Side-chain swaps in a minibinder against an SMI1/KNR4 family protein

The target, an SMI1/KNR4 family protein from Actinomycetes (possibly just one domain of it): MNAFTRDGFVAWMERLAHLPWPMTLDAFTDLAPELGWHFTGYQYSFTADFAAGTRKVVVIDNEAGDVHTISFVLAKPSLEGVELLTELNDFFSSYVAAASETWGPPIRTVQGRNPVAAWTLPQACITEITRSEEKIHAKFLTPQGARFY

The starting design, a 72-residue minibinder: SEEEIIEKRVQQGRALLAEAERKKLTDNAVIHIIQSFLSDVQELFVDKGIKPRVFDEVKSRVRKLLREYLAQ

Folding the sequences together gives this model.
Amino acid sequence: MNAFTRDGFVAWMERLAHLPWPMTLDAFTDLAPELGWHFTGYQYSFTADFAAGTRKVVVIDNEAGDVHTISFVLAKPSLEGVELLTELNDFFSSYVAAASETWGPPIRTVQGRNPVAAWTLPQACITEITRSEEKIHAKFLTPQGARFY
Amino acid sequence: SEEEIIEKRVQQGRALLAEAERKKLTDNAVIHIIQSFLSDVQELFVDKGIKPRVFDEVKSRVRKLLREYLAQ
């Protein structure tokens, strides 16, 4: 399993939450090298070398041109196996525990086949994580995105 | 073709707005749903290596639909 540690997940969400929002997409692209993120040449996407491995990061603006969502994978399979969903559930539970210890109770949860949990972060940002059968995905909402949550 | 790719995603956006109308969702909820949809489409297109201009056209057309929905 190629996965963020629970501390790595929290640390990165805290780092994003403390950026100087609002930022235009161009301003974010200029800042991205300071995060260790590199523009791919595809609009709105970057490669990021996390401790958990390289990830593609996608960034979208709102109609005003301000960044509203940044998303990337927290956990994905490194090997095929019958225990994959069990491992994903364990990582998801670990992320929920770490996020809840750091930011308080989730503001939203969904149970079932594709569980979801979300928290309010500094500057009124939001982090939402979703566990599918294949991965755990994070969406970080800037204040400009979070106001519609 | 590129136009077929665009039209498929625009029709998905239209269906989301139709569902939101049937469910009488608040304007904020509709805005969130559409922006989340565009983020998901963007990630898919990046993963598949689809040209940025194709996503820009989807984004433009879906945002136009959202503006029209919110103005009614």
């Amino acid at each position: 399993m190629n996965a963020f540690t629970r501390d790595g997940f929290v640390a990165w969400m805290e780092r994003l939450a403390h950026l100087p929002w609002p930022m235009t997409l161009d301003a974010f692209t200029d800042l991205a090298p300071e995060l260790g993120w590199h523009f791919t040449g595809y609009q709105y996407s970057f490669t990021a070398d996390f401790a958990a491995g390289t990830r593609k990061v996608v960034v979208i603006d709102n109609e005003a041109g301000d960044v509203h969502t940044i998303s990337f994978v927290l956990a994905k399979p490194s090997l095929e196996g019958v225990e994959l969903l069990t491992e994903l559930n364990d990582f998801f539970s670990s992320y929920v525990a770490a996020a809840s210890e750091t930011w308080g109770p989730p503001i939203r949860t969904v149970q079932g086949r594709n569980p979801v949990a979300a928290w309010t972060l500094p500057q009124a940002c939001i982090t939402e994580i979703t566990r599918s059968e294949e991965k755990i995905h994070a969406k970080f909402l800037t204040p400009q995105g979070a106001r519609f949550y | 073709s590129e136009e077929e790719i665009i039209e498929k995603r625009v029709q998905q956006g239209r269906a989301l707005l139709a569902e939101a109308e049937r469910k009488k969702l608040t304007d904020n909820a509709v805005i969130h749903i559409i922006q989340s949809f565009l983020s998901d489409v963007q990630e898919l297109f990046v993963d598949k290596g689809i040209k940025p201009r194709v996503f820009d056209e989807v984004k433009s057309r879906v945002r136009k639909l959202l503006r029209e929905y919110l103005a009614q």

The site is mostly β-strand, including the target's Val58, Val59, Ile60, Asp61, His68, Thr69, Ser71, His137 and Lys139. Around these lie its loop residues Tyr42, Gln43 and Glu63, and its C-terminal Phe148 and Tyr149. The binder lays helix 2 across the strands, while helix 3 runs from the target's Tyr42 to its Glu63.

Every structure and outcome here is computed, and none comes from a lab measurement. Each candidate makes one or more swaps in the binder and is compared with the running best, initially the starting design.

1. Lys59Val is predicted to bind far more weakly. The lysine, on helix 3, forms a salt bridge with the target's Asp61, and with valine there the binder has no reliable placement. A short, uncharged side chain cannot pair with a carboxylate, which probably accounts for the loss. The swap is dropped.

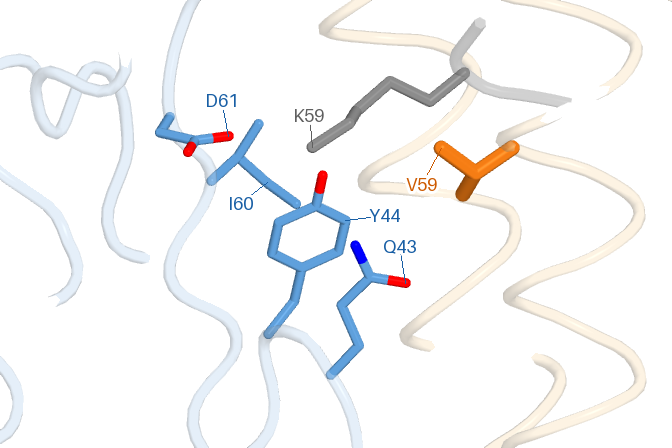
Lys59Val near the target's Ile60 and Asp61, with the old side chain in gray, the new one in orange and target residues in blue. Throughout, dashed lines are the polar contacts of just the one model drawn; only those that persist from model to model count as bonds in the text.

2. Leu38Val/Gln42Glu/Glu43Asp/Asp56Leu is computed to be strongly unfavorable and is discarded. On helix 2, Gln42 hydrogen-bonds to the backbone of the target's Val59, Glu43 to its His137, and both lean on its Val58. The binder's Leu38 and Asp56 make little or no contact. The variant's position is uncertain, so blame is hard to assign, but glutamate at 42 lacks the amide's hydrogen-bond donor and aspartate at 43 may fall short.

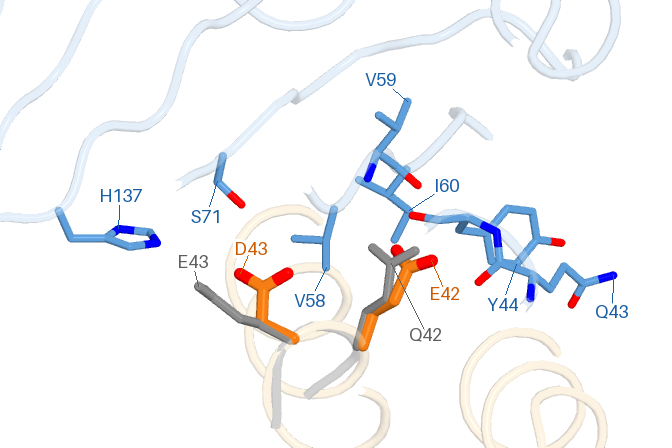
Gln42Glu and Glu43Asp, overlaid on the earlier design's pose, with the target's Val58, Val59 and His137.

3. Ile31Asn/His32Phe/Gly49Pro/Lys59Asn is predicted to diminish binding sharply, so the starting design stays. Ile31 and His32 on helix 2 rest against the target's Phe148, with His32 also meeting its Tyr149, while the binder's loop residue Gly49 only grazes the target's Tyr42. No convincing complex emerges. Losing the lysine's charge could be enough, as in candidate 1, though a polar group at 31 or a stiffer loop may contribute.

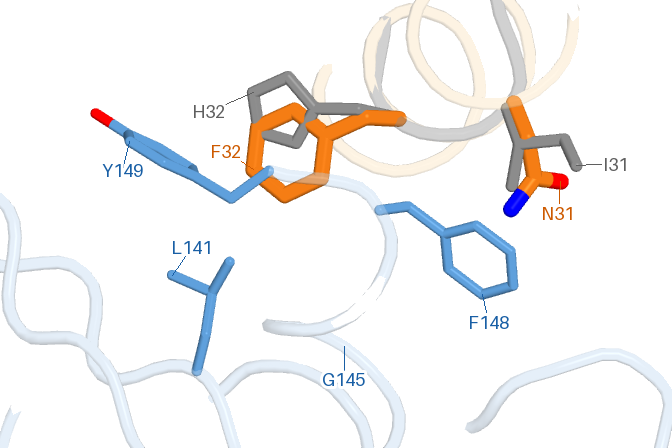
His32Phe and Ile31Asn, superimposed on the earlier pose, beside the target's Phe148 and Tyr149.

4. Val46Leu/Phe55Thr/Asp56Gly/Arg67Gln is predicted to be very damaging and is not kept. Val46 on helix 2 sits against the target's Ser45 and Val58, and Arg67 on helix 3 pairs with its Glu63. The variant cannot be placed with confidence. Glutamine gives up that charge pair, and although the binder's Phe55 and Asp56 hardly engage the target, threonine and glycine there could destabilize helix 3.

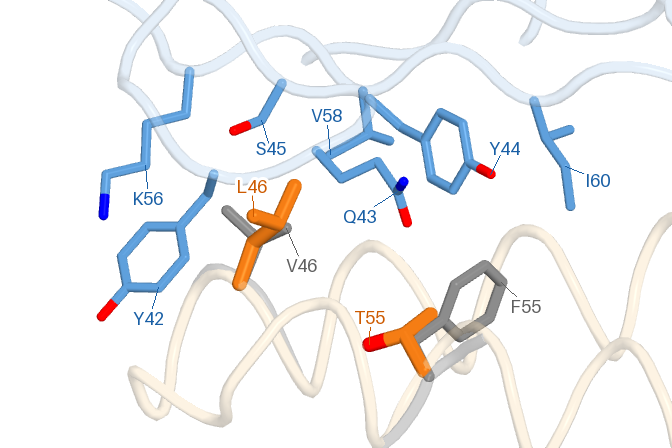
Val46Leu and Phe55Thr, laid over the earlier pose, with the target's Ser45, Val58 and Ile60.

5. Gln35Ser/Ser39Trp/Gln42Met/Pro52Ile is predicted to bind much more weakly and is set aside. Beforehand, the binder's Gln35 contacts the target's His68, Ser39 hovers over the strands, and Pro52 at the start of helix 3 nestles against the target's Tyr42 and Gln43. Afterward there is no dependable binding mode. Tryptophan may be too bulky for the gap, and methionine cannot keep Gln42's hydrogen bond, but these effects are not separated.

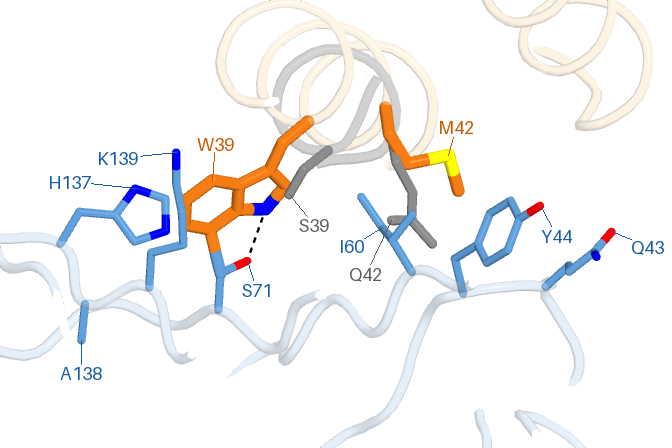
Gln42Met and Ser39Trp among the target's Gln43, Ile60, Ser71 and Lys139.

6. Under His32Asn/Asp47Gln, predicted binding diminishes steeply, and neither swap is retained. The binder's His32 lies against the target's Phe148 and Tyr149, whereas Asp47, late in helix 2, only brushes the target's Lys56. The new complex is too uncertain to read. Plausible costs are the lost ring contact and the lost negative charge near that lysine.

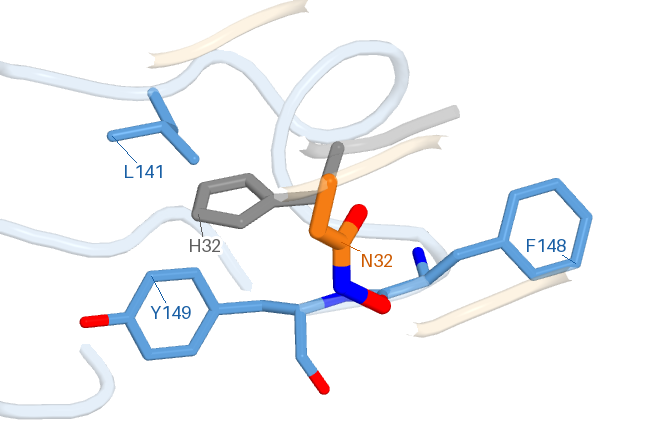
His32Asn next to the target's Leu141, Phe148 and Tyr149.

7. Gln42Lys is predicted to bind more tightly. Like the glutamine, the lysine contacts the target's Val58 and hydrogen-bonds to the backbone of its Val59. It also bonds to the backbone of the target's Gln43 and lies along that residue and Ile60. Elsewhere, the binder's Glu43 gains a salt bridge with the target's Lys135. A long chain tipped with an ammonium group seems well suited to reaching backbone carbonyls, something neither the glutamate nor the methionine tried earlier offers. This becomes the running best.

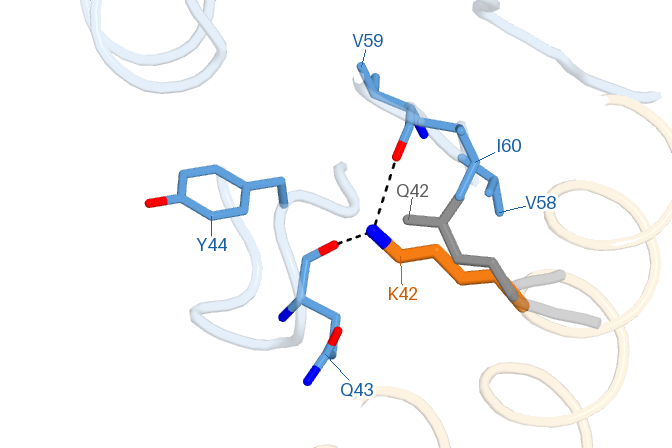
Gln42Lys with the target's Gln43, Val58, Val59 and Ile60.

8. Asn28Asp/Pro52Asp is computed to be highly unfavorable and is dropped. The binder's Asn28, early in helix 2, touches the target's Phe148. Pro52 sits against the target's Tyr42 and Gln43, and in this running best its backbone hydrogen-bonds to Gln43. The variant finds no settled position. Both swaps put negative charge beside an aromatic ring, but either could be responsible.

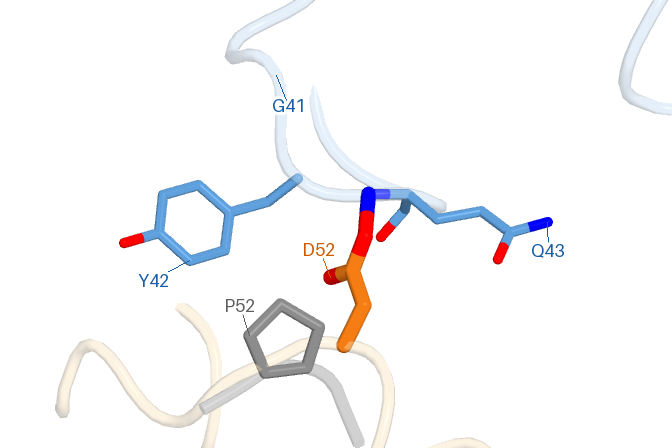
Pro52Asp by the target's Gly41, Tyr42 and Gln43.

9. Pro52Asp on its own is predicted to bind far more weakly, leaving the running best unchanged. The aspartate still meets the target's Tyr42 and Gln43, and a hydrogen bond to the backbone of Gln43 replaces the one made by the proline's backbone. Such similar contacts do not explain so large a drop.

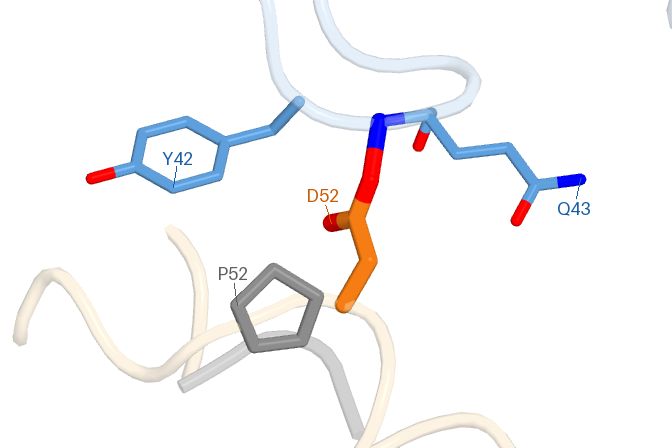
Pro52Asp facing the target's Tyr42 and Gln43.

10. Asn28Trp/Ser36Tyr/Lys51Ile/Pro52Tyr is predicted to be severely damaging and is discarded. It disturbs the binder's contacts at 28 and 52, along with the hydrogen bond from Ser36 on helix 2 to the target's Lys139. The binder's loop residue Lys51 has no lasting partner. With no trustworthy placement to inspect, crowding by the large aromatic rings is only a guess.

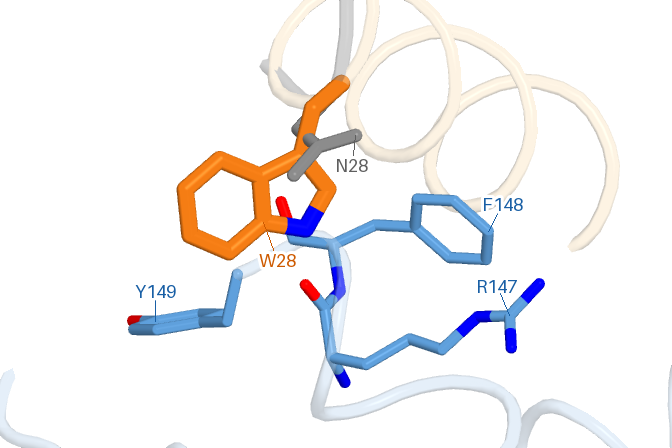
Asn28Trp, overlaid on the earlier pose, near the target's Arg147, Phe148 and Tyr149.

11. Asn28Ile/His32Met is predicted to diminish binding greatly and is not carried forward. Both original residues contact the target's Phe148, and the variant loses a well-defined binding mode. Hydrophobic side chains might seem natural beside an aromatic patch, but the shape or polarity of the original pair may matter more.

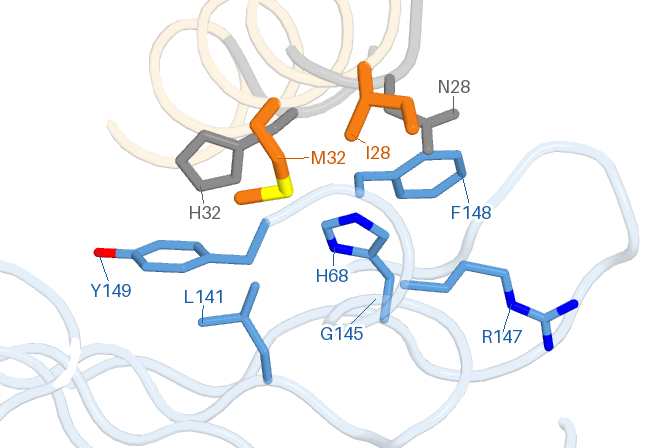
His32Met and Asn28Ile around the target's Leu141, Phe148 and Tyr149.

12. Ser39Leu/Lys48Glu is predicted to boost binding. The serine only skims the target's Val58, Ile60, Thr69, Ser71 and Lys139, whereas leucine settles against all of them and Val59 too. The binder's Val46 also picks up the target's Lys56. Position 48, on helix 2, has no steady partner before or after. Filling the gap over the strands is the likelier explanation, though the charge reversal is not tested separately. Both swaps enter the running best.

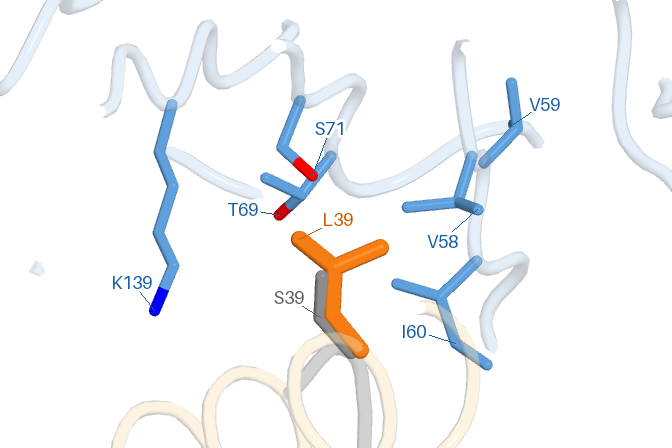
Ser39Leu over the target's Val58, Ile60, Thr69, Ser71 and Lys139.

13. Ser36Asp/Glu43Ile/Val46Ile/Lys51Ser is predicted to be advantageous. Asp36 turns a hydrogen bond with the target's Lys139 into a salt bridge. Ile43 keeps contact with the target's Val58 but gives up the polar links to its Lys135 and His137. Ile46 meets the target's Tyr42 and Val58 in place of Gln43 and Lys56. Ser51 stays peripheral, and the binder's Leu39 loses touch with the target's Val59. The new charge pair and the hydrophobic cover on Val58 may outweigh the losses, although no single swap can be credited. The whole set is carried forward.

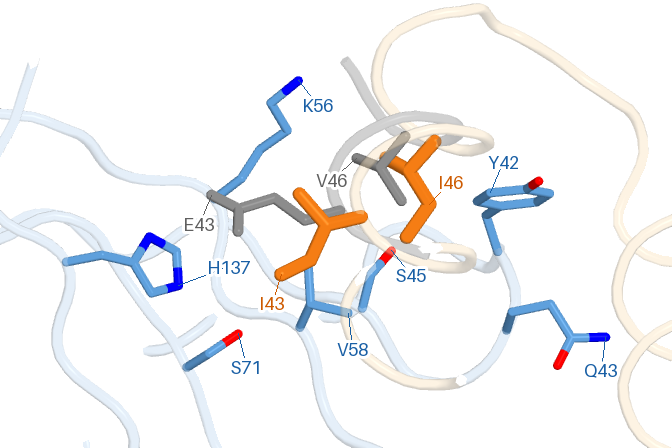
Val46Ile and Glu43Ile with the target's Tyr42, Lys56, Val58 and His137.

14. Pro52Asp, now in the updated running best, is predicted to be tolerated, with essentially no change. The aspartate keeps the proline's contacts with the target's Tyr42 and Gln43 and adds a hydrogen bond to the backbone of Gln43. This closely resembles candidate 9, so the contacts do not explain the different result. Perhaps the swaps adopted since then make the interface less reliant on this corner. Proline stays.

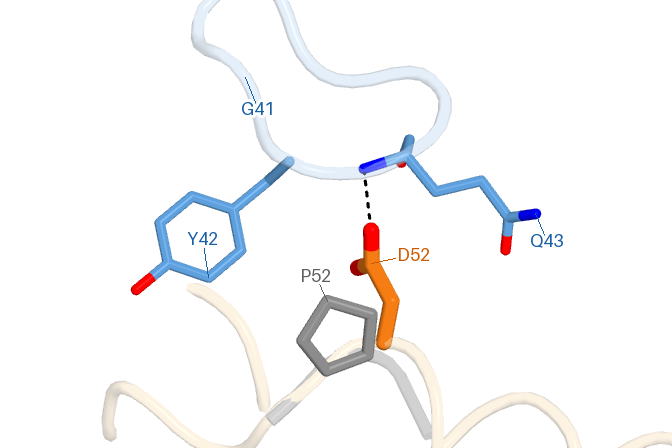
Pro52Asp alongside the target's Gly41, Tyr42 and Gln43.

15. Ile50Leu is computed to be about neutral. In the loop between helices 2 and 3, the isoleucine's backbone hydrogen-bonds to the target's Tyr42, while leucine only grazes its Gln43. The binder's Ile46 likewise shifts from Tyr42 to Gln43. This edge of the interface appears able to rearrange at little cost, and isoleucine is retained.

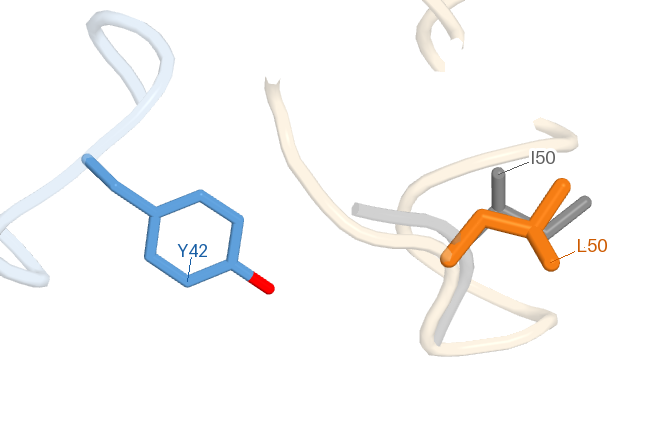
Ile50Leu beside the target's Tyr42.

16. Lys59Glu is predicted to bind far more weakly and is dropped. A carboxylate replaces the salt-bridge partner of the target's Asp61, and the binder can no longer be placed reliably. Repulsion is likely, but since valine also costs heavily in candidate 1, the missing positive charge may be reason enough.

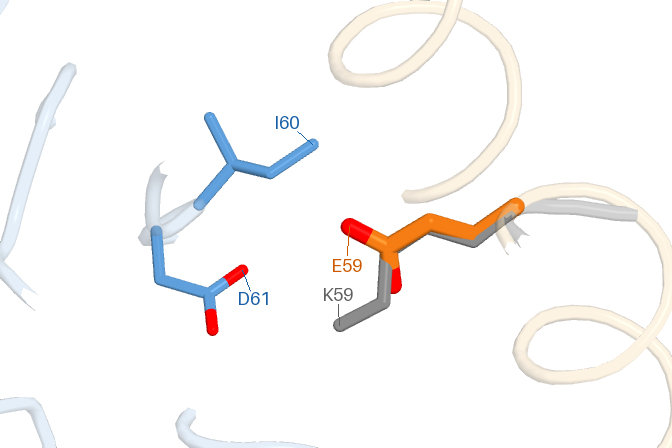
Lys59Glu, superimposed on the earlier pose, with the target's Ile60 and Asp61.

17. Leu39Val is computed to be unfavorable. Valine holds on to the target's Ile60 and Thr69 but no longer reaches its Val58, Ser71 or Lys139. Nearby, the binder's Ile43 gains the target's His137, and Ile46 trades the target's Val58 for Lys56. Being hydrophobic is apparently not enough here without leucine's extra length, so leucine stays.

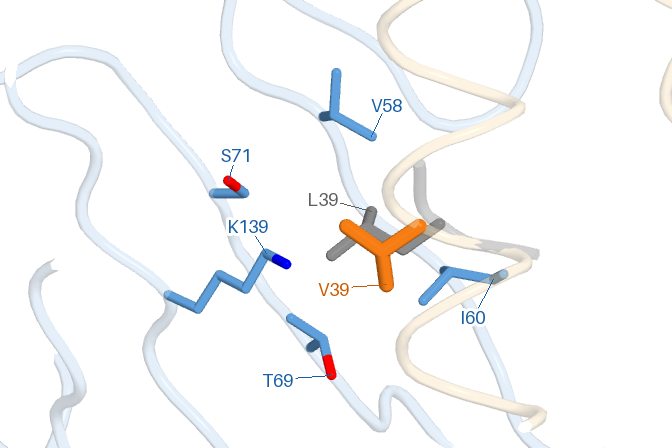
Leu39Val above the target's Val58, Ile60, Thr69, Ser71 and Lys139.

The best design overall is candidate 13, which differs from the start by Ser36Asp/Ser39Leu/Gln42Lys/Glu43Ile/Val46Ile/Lys48Glu/Lys51Ser. It is predicted to bind far more tightly than the starting design, with a confidently modelled interface.

Its sequence: SEEEIIEKRVQQGRALLAEAERKKLTDNAVIHIIQDFLLDVKILFIDEGISPRVFDEVKSRVRKLLREYLAQ

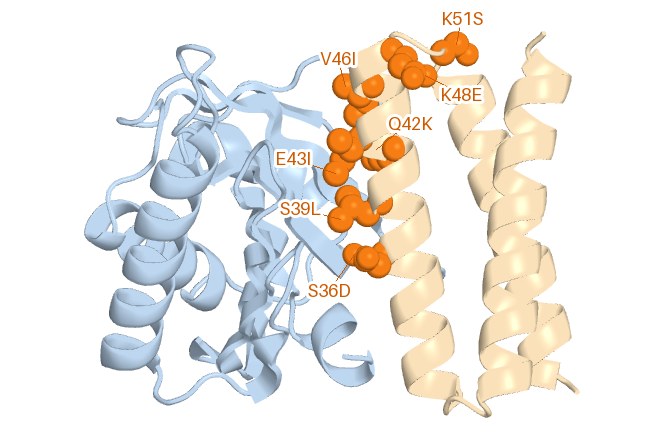
The whole final complex, with the target in pale blue, the binder in pale orange and the side chains that differ from the start as orange spheres.

So what does this target want? The predictions favor a helix with a hydrophobic center lying across the strands. Leucine at binder position 39 covers the target's Val58, Ile60, Thr69 and Ser71, and isoleucines at 43 and 46, adopted as part of a group, also cover Val58. Beside them, lysine at 42 reaches the backbone of the target's Gln43 and Val59.

Around that center the predictions favor complementary charges. The binder's Lys59, the best-supported case, and its Arg63 pair with the target's Asp61, and its Arg67 pairs with the target's Glu63. On the acidic side, the binder's Asp36 and Asp40 pair with the target's Lys139, and its Asp47 with the target's Lys56. The binder's Asn28, Ile31 and His32 are best left against the target's Phe148, since every candidate that alters them fares much worse in prediction, though always with more than one swap.

The predictions argue against removing or reversing the charge at binder position 59 and against shortening Leu39. Bulky aromatics at 28, 36, 39 and 52 are suspect, on evidence from combined swaps only. Position 50 accepts leucine, while proline is the safer choice at 52, where aspartate is computed to be harmless in one background and very costly in another.